# Nanobody design against N-acetylmuramoyl-L-alanine amidase

The target is N-acetylmuramoyl-L-alanine amidase: MATPITAKALLEALDKEGVKVDEVRNWREHNRNQQGPWGPVHGIMIHHTVTSGAKETVDLVYDGRSDLPGPLAHGCITKDGTVHLTGHGRANHAGTGDGDVLRAVIAERSTPDPNEQDTDGNTHFYGFECENLGDGDDPWPDEQIDAIVRASAALCRHHGWNARSVIGHLEWTNQKTDPRGFTMDALRKKITERLK

Starting nanobody, numbered sequentially along the chain: QVQLQESGGGLVQAGGSLRLSCAASGTTLSIYYMGWYRQAPGKERELVAGIFSNGNIEYADSVKSRFTISRDNAKNTVYLQMNSLKPEDTAVYYCAAELQVINPTLYWGQGTQVTVSS

Modelled complex:
């Protein structure tokens, strides 16, 4: 059972991966721990934001919206390849999804198609919200993809996970489509190569 | 709550055409991503075509140039025109809707069967 990474250890892990990091406001104390459990952790969930503009995107991920209070992720990864740390603790990103998917993530196996909403993903997954409109016409810069890979690798090294512990929101529940514009198989290949 | 109702499925010979319709209620489609997905027996549900609120369109490679997605906002309806149908296109076809905001929910219709005979 994996205990969530501490804020200090996360900063050290990201630094070792050579990732540009921005600590947003009071991120260390910014969480949803009063609304539900945090941990044990088993993986990383990748999202896109349906936004454009680094500052506006980071502010949205930190603050949330009235019907979805922030933090909406542990990190917001903008197009320039910066990982903006937006919360530490329970984050409001994954929602409910399929317990069979969680079991596959724990076992580090290929995930089945999600078809249930019976398990709280906010308890068990770190979340990265990655700046992209998700509209079929917003490219993913190489620097941004590289940052997503390195941030994922940082957490995978810390926990002794392989790339099967990294899933997209669309792999967690059939009620979500993110990320769009790259495949999770392609991203996991890059993470595997990095972890070598 | 968004409700989606597909129609237009059926049995068709290879090389034929069908037009699927998806009528929405409970919302105005103009602010949504609308997509068509399909699922053949024993296979994963896959994207076929999608149309974004800004008018951008995406297609699966396997259906490019044969299928056309379109939207009629006045009728609150999205269409999938399927031409040059192949037996491999046999599946249950699902309409889906997604409001284009951070962390949205994808809503599903109940599906319509398309069967392409050789």
């Amino acid at each position: 059972m994996a205990t969530p990474i501490t804020a200090k250890a996360l900063l050290e892990a990201l630094d070792k991966e050579g990732v540009k990091v921005d600590e947003v406001r009071n991120w260390r104390e910014h969480n949803r721990n009063q609304q539900g459990p945090w941990g044990p952790v088993h993986g990383i969930m990748i999202h896109h934001t349906v936004t454009s503009g680094a500052k506006e995107t980071v502010d949205l991920v930190y603050d949330g919206r009235s019907d979805l209070p922030g933090p909406l992720a542990h990190g917001c990864i903008t197009k320039d390849g910066t990982v903006h740390l937006t919360g530490h603790g329970r984050a409001n990103h994954a929602g409910t999804g399929d317990g069979d998917v969680l079991r596959a993530v724990i076992a580090e196996r290929s995930t089945p198609d999600p078809n249930e909403q019976d398990t709280d993903g906010n308890t068990h997954f770190y979340g990265f919200e990655c700046e992209n409109l998700g509209d079929g016409d917003d490219p993913w810069p190489d620097e941004q993809i590289d940052a997503i890979v390195r941030a994922s690798a940082a957490l995978c090294r810390h926990h002794g996970w392989n790339a099967r512990s990294v899933i997209g929101h669309l792999e967690w529940t059939n009620q979500k489509t993110d990320p769009r514009g790259f495949t999770m198989d392609a991203l996991r290949k890059k993470i595997t190569e990095r972890l070598k | 709550q968004v409700q989606l109702q597909e129609s237009g499925g059926g049995l068709v010979q290879a090389g034929g055409s069908l037009r699927l319709s998806c009528a929405a209620s409970g919302t105005t489609l103009s602010i949504y991503y609308m997509g068509w997905y399909r699922q053949a027996p024993g296979k994963e549900r896959e994207l076929v075509a999608g149309i974004f609120s800004n008018g951008n369109i995406e297609y699966a490679d396997s259906v490019k140039s044969r299928f056309t997605i379109s939207r009629d906002n006045a009728k609150n309806t999205v269409y999938l025109q399927m031409n040059s149908l192949k037996p491999e296109d046999t599946a249950v076809y699902y309409c889906a809707a997604e409001l284009q905001v951070i962390n949205p929910t994808l809503y599903w219709g109940q599906g319509t069967q398309v069967t392409v005979s050789s």

All structures and changes in binding described here come from computation, not measurement.

1. The nanobody replacement Asn103→Leu, in CDR3, comes out far behind the starting design in the prediction. Asn103 lies against target Leu68 and hydrogen-bonds to target Lys176 and the backbone of target His93. With leucine, the nanobody cannot be placed reliably. Leucine is similar in size but has no polar side-chain atoms, which suggests that this site needs hydrogen bonding. The starting sequence remains the working design.

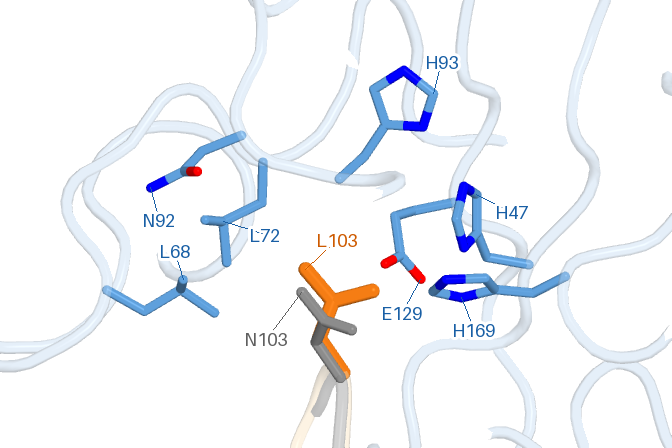
Asn103→Leu, with the old side chain in gray, the new one in orange, and target residues including Leu68, Asn92 and His93 in blue. In every panel, a dashed line is a polar contact in that particular model; the text counts only contacts that most of the models share.

2. With Tyr32→His in CDR1 and Val101→Arg and Thr105→Ser in CDR3, predicted binding is much stronger. Tyr32 has no lasting partner, whereas histidine rests against target Val50 and Asp135. Val101 only grazes the surface, but the longer arginine forms a salt bridge with target Asp67 and lies along target Arg65, despite their shared positive charge. Ser105 turns a faint contact with target Lys176 into a hydrogen bond. This candidate alone cannot show which gain matters most. All three replacements enter the working design.

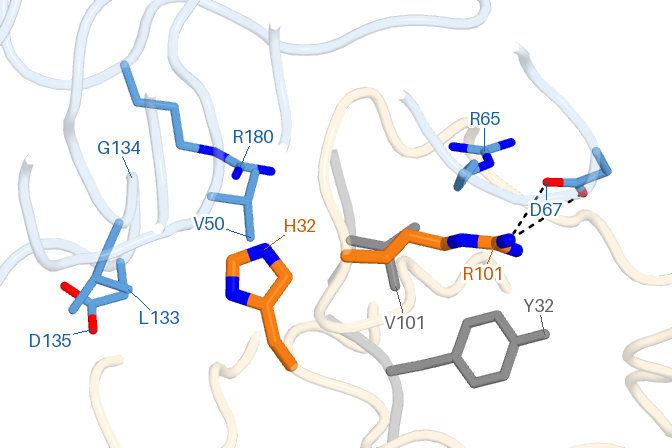
Val101→Arg and Tyr32→His with target Val50, Arg65, Asp67 and Asp135.

3. Combining Gln100→Trp, Arg101→Tyr and Ser105→Arg in CDR3 makes predicted binding much weaker. No dependable binding geometry emerges. In the working design, Gln100 is peripheral, Arg101 pairs with target Asp67, and Ser105 bonds to target Lys176. Tyrosine cannot form that salt bridge, arginine at 105 would bring positive charge near the lysine, and tryptophan adds bulk, so any of them could be responsible. None is kept.

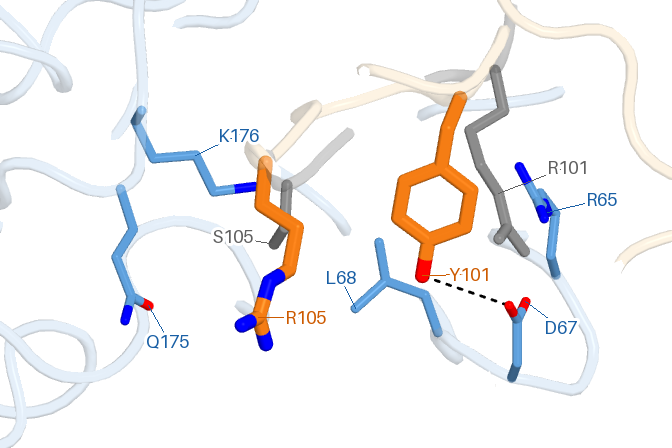
Arg101→Tyr and Ser105→Arg with target Arg65, Asp67, Gln175 and Lys176.

4. A candidate carrying Phe52→Trp in CDR2 and Ile102→Glu in CDR3 falls far behind in the prediction and is dropped. Its position on the target is uncertain. Ile102 normally nestles among target Thr49, Leu60, Val61 and Leu72, a largely hydrophobic patch where burying a carboxylate would probably be costly. Tryptophan may also fit poorly where Phe52 meets target Asp135 and Arg180.

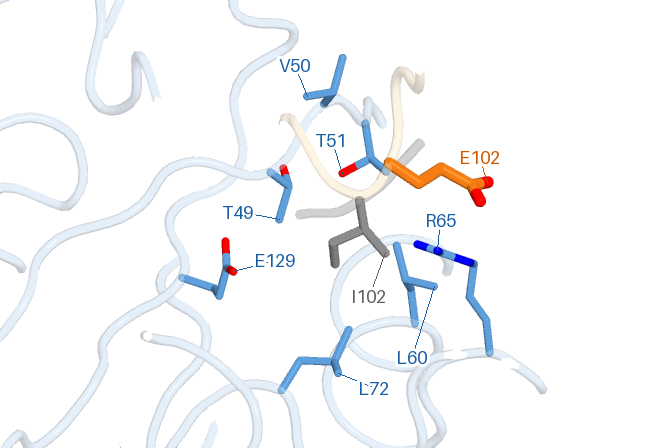
Ile102→Glu with target Thr49, Leu60, Leu72 and Glu129.

5. Phe52→Leu, together with Leu99→Asp in CDR3, gives much weaker predicted binding. The contacts explain little: leucine at 52 still touches target Asp135 and Arg180, and position 99 gives up only a glancing contact with target Val50. An aromatic face may suit the target arginine better than a branched chain does, or the new charge may unsettle CDR3. The working design is unchanged.

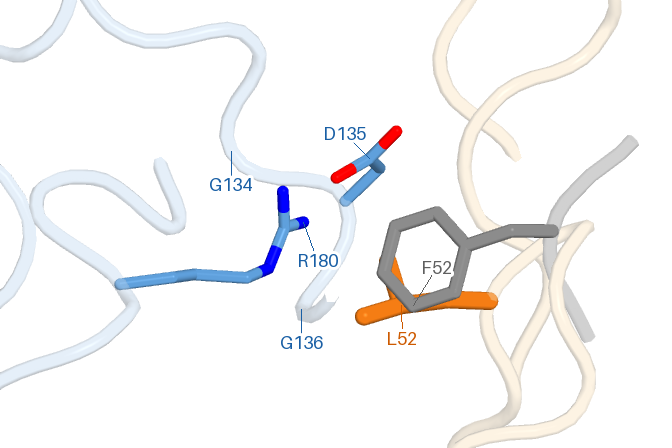
Phe52→Leu with target Gly134, Asp135, Gly136 and Arg180.

6. Phe52→Leu and Asn56→Asp in CDR2, plus Glu98→Asp in CDR3, put the candidate far behind in the prediction. The complex is too uncertain to read new contacts from. Asn56 hydrogen-bonds to target Asp137 and the backbone of target Asp135, so aspartate there would face an acidic loop. Glu98 reaches target Thr177 and Arg180, which a shorter side chain might fail to do. The ring at 52 is also gone, and all three replacements are discarded.

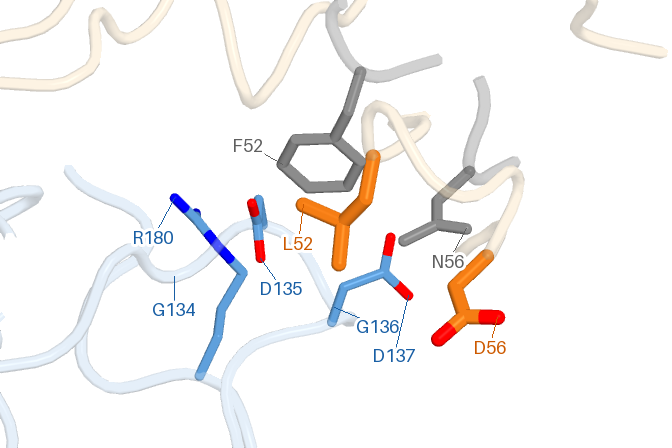
Phe52→Leu and Asn56→Asp with target Asp135, Asp137 and Arg180.

7. After Tyr33→Phe in CDR1 and Glu98→Ser and Leu106→Ile in CDR3, predicted binding is much weaker. Position 33 still only skims target Arg180, and Ile106 retains leucine's contacts with target Gln175 and Thr177. Ser98, however, loses the hydrogen bond to target Thr177 and the salt bridge to target Arg180. That loss is the likeliest cause, although it is not tested alone and nanobody Glu58 now pairs with the arginine. The candidate is set aside.

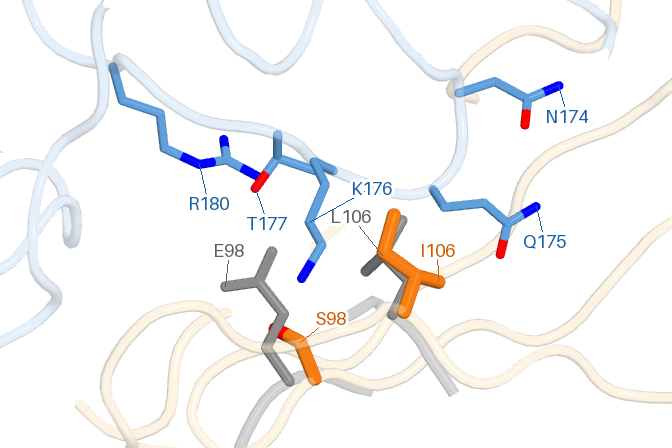
Leu106→Ile and Glu98→Ser with target Gln175, Thr177 and Arg180.

8. The CDR3 replacements Arg101→Leu, Asn103→Ser and Leu106→Ile come out far behind in the prediction. Leu101 forfeits the salt bridge to target Asp67. Ser103 finds hydrogen bonds to target His47, Glu129 and Asp178 but leaves target Leu68, while Ile106 keeps the old partners. Backbone hydrogen bonds from nanobody Ile102 to target Arg65 and from nanobody Pro104 to target Lys176 also disappear. The new bonds apparently do not make up for these losses, and nothing is carried forward.

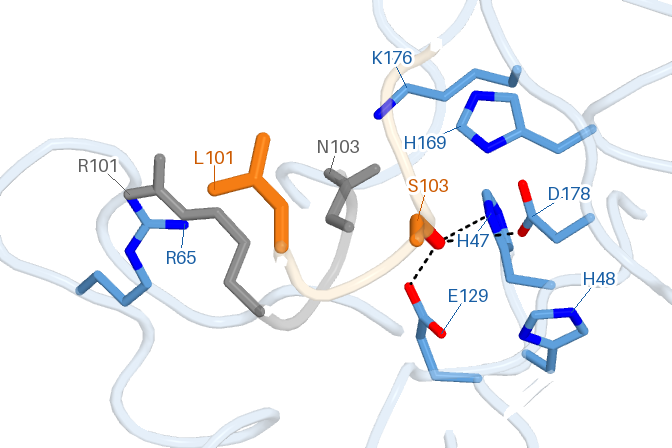
Asn103→Ser and Arg101→Leu with target His47, Arg65, Glu129, Lys176 and Asp178.

9. With Tyr33→His alone, predicted binding is weaker. Histidine makes fuller contact with target Arg180 than tyrosine does, but nanobody His32 and Pro104 lose touch with target Val50, and nanobody Ser105 loses its bond to target Lys176. Framework Glu44 also approaches the similarly charged target Asp113. These wider changes may outweigh the local gain, and the working design stays as it is.

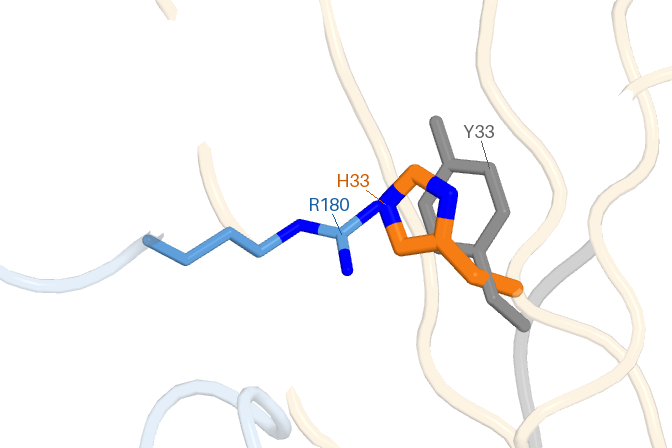
Tyr33→His with target Arg180.

10. Leu106→Tyr leaves the candidate far behind in the prediction. Leucine sits against target Gln175 and Thr177 while its backbone hydrogen-bonds to the backbone of that glutamine. Tyrosine preserves only the threonine contact. Because a side-chain replacement removes a main-chain bond, the larger ring probably holds the two backbones apart. Leu106 stays.

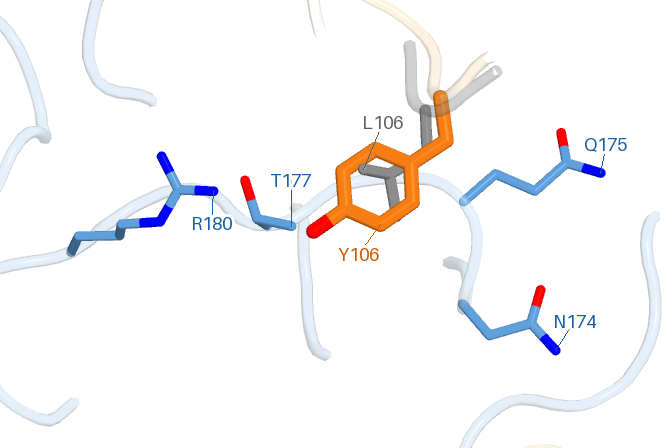
Leu106→Tyr with target Asn174, Gln175, Thr177 and Arg180.

11. Ile102→Val, Asn103→Thr and Leu106→Pro together make predicted binding much weaker. The nanobody has no reliable placement, so the reasons are inferred from the old contacts. Valine would fill less of the hydrophobic patch around target Leu60, and threonine has less reach than asparagine. Proline lacks a backbone NH and could disrupt the main-chain pairing with target Gln175. None of these is adopted.

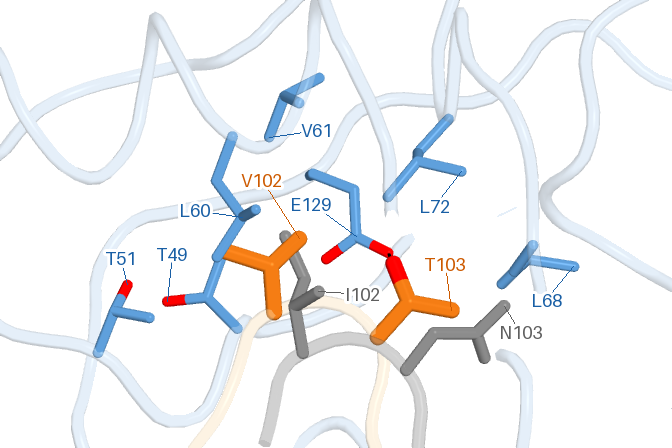
Ile102→Val and Asn103→Thr with target Thr49, Leu60, Leu68 and Leu72.

12. Pro104→Glu, in CDR3, comes out ahead in the prediction. Proline's contact with target Val50 gives way to a salt bridge with target Arg65, and the backbone hydrogen bond to target Lys176 survives. Nanobody Asn103 gains a bond to the backbone of target Asn92, while nanobody Ser105 loses its bond to the lysine. The new negative charge plausibly helps by pairing with a target arginine that also has nanobody Arg101 close by. Glu104 joins the working design.

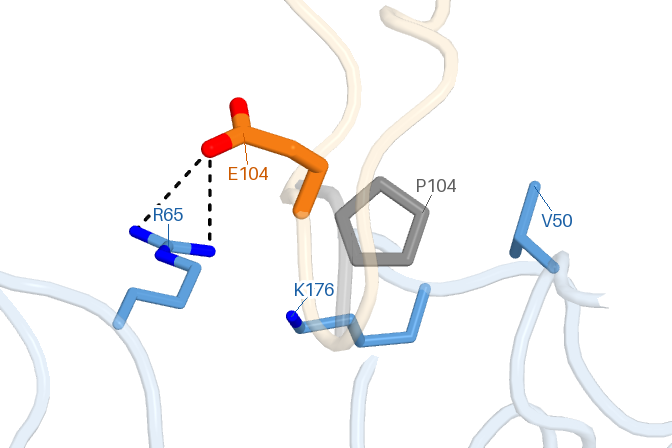
Pro104→Glu with target Val50, Arg65 and Lys176.

13. When Leu29→Phe in CDR1 accompanies Glu104→Pro, predicted binding is weaker. Neither residue at 29 makes lasting contact with the target. Proline recovers the contact with target Val50 but surrenders the salt bridge to target Arg65, and nanobody Asn103 loses its bond to target Asn92. This mirrors candidate 12 and points to the loss of glutamate as the probable cause. The working design keeps its sequence.

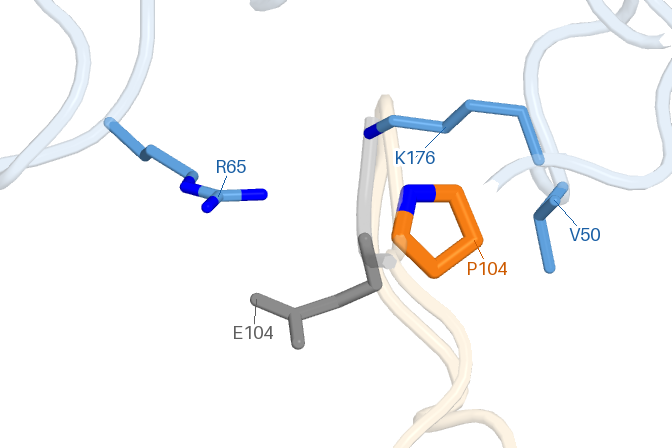
Glu104→Pro with target Val50, Arg65 and Lys176.

14. Tyr33→Met, Asn54→Val and Arg101→Leu, one in each CDR, finish far behind in the prediction. Met33 has no steady partner, and Val54 cannot make asparagine's hydrogen bond to target Asp135. Leu101 still lies along target Arg65 but offers no charge for target Asp67. The nanobody shifts on the surface, and its Asn103 loses hydrogen bonds to target Arg65 and Lys176. Removing polar anchors from separate loops may allow this movement. The candidate is dropped.

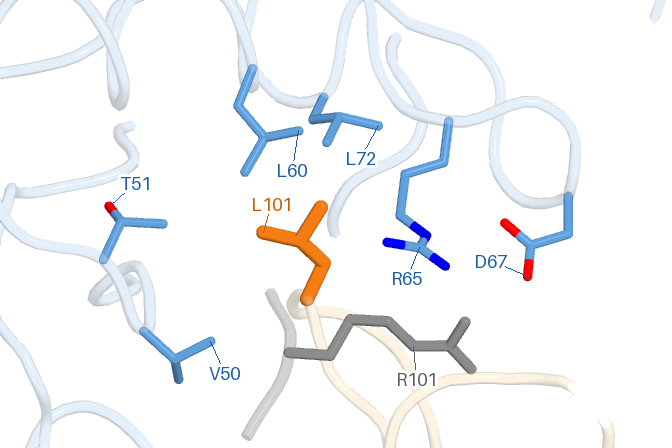
Arg101→Leu with target Val50, Arg65 and Asp67.

15. Pairing Leu29→Phe with Tyr33→His gives stronger predicted binding. Their own contacts do not explain it, since position 29 still has no steady partner and position 33 still only brushes target Arg180. Elsewhere, nanobody Asn54 and Asn103 gain hydrogen bonds to the backbones of target Asp135 and His93, respectively, although Asn103 loses its bond to target Lys176. His33 alone fell behind in candidate 9, so its effect may depend on Phe29 or Glu104, or the gain may come from Phe29. Both replacements enter the working design.

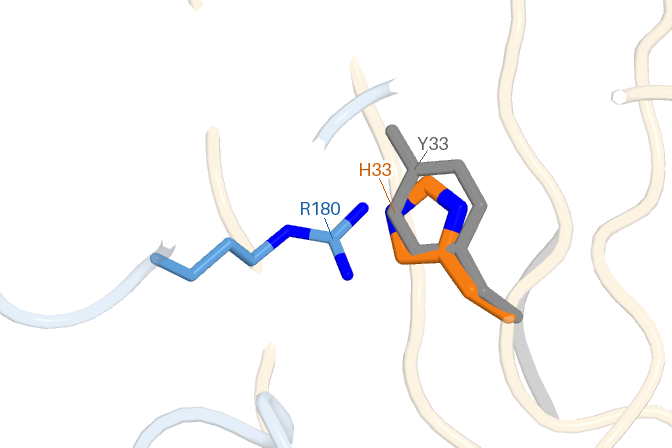
Tyr33→His beside target Arg180.

16. His32→Tyr comes out far behind in the prediction. His32 fits against target Val50 and Asp135 and hydrogen-bonds to the backbone of target Leu133 and Gly134. Tyrosine holds none of these contacts, and nanobody Asn54 loses its bond to the backbone of target Asp135. This isolates the value of a replacement from candidate 2 and suggests that the compact ring, with its polar nitrogens, suits this target loop. His32 stays.

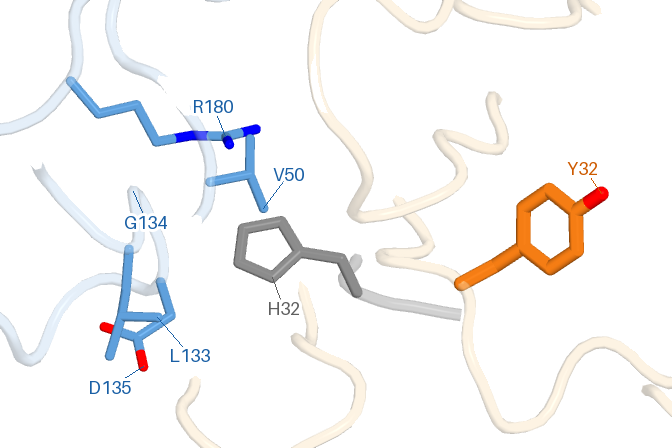
His32→Tyr with target Val50, Leu133, Gly134 and Asp135.

The best design overall is candidate 15, whose predicted binding is much stronger than that of the starting nanobody and whose interface is modelled with confidence. It carries Leu29→Phe, Tyr32→His, Tyr33→His, Val101→Arg, Pro104→Glu and Thr105→Ser.

Final sequence: QVQLQESGGGLVQAGGSLRLSCAASGTTFSIHHMGWYRQAPGKERELVAGIFSNGNIEYADSVKSRFTISRDNAKNTVYLQMNSLKPEDTAVYYCAAELQRINESLYWGQGTQVTVSS

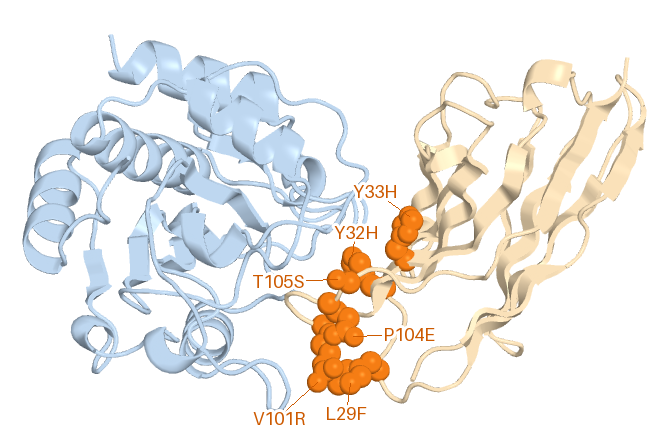
The whole final complex, with the target in pale blue, the nanobody in pale orange and the side chains that differ from the start as orange spheres.

The predictions favor a binder whose CDR3 carries most of the interface, with closely fitted side chains flanked by salt bridges. Nanobody Ile102 supplies hydrophobic bulk near target Leu60 and Leu72, Asn103 offers an amide to the backbone of target Asn92 and His93, and Leu106 permits main-chain pairing with target Gln175. Around them, nanobody Glu98, Arg101 and Glu104 complement target Arg180, Asp67 and Arg65, respectively.

At the acidic target loop around Asp135, the predictions favor nanobody His32, the aromatic Phe52, and the neutral hydrogen-bonding Asn54 and Asn56. Nanobody Phe29 and His33 are favored as a pair, apparently through an indirect effect. Single replacements support the choices at nanobody positions 32, 103, 104 and 106, while the rest are inferred from combined replacements and modelled contacts.

The changes to avoid in the binder, as predicted, are tyrosine at 32 or 106 and leucine at 103. With less certainty, the same goes for a charge at 102, a shorter side chain at 98, an uncharged residue at 101, and added negative charge facing the target's acidic loop.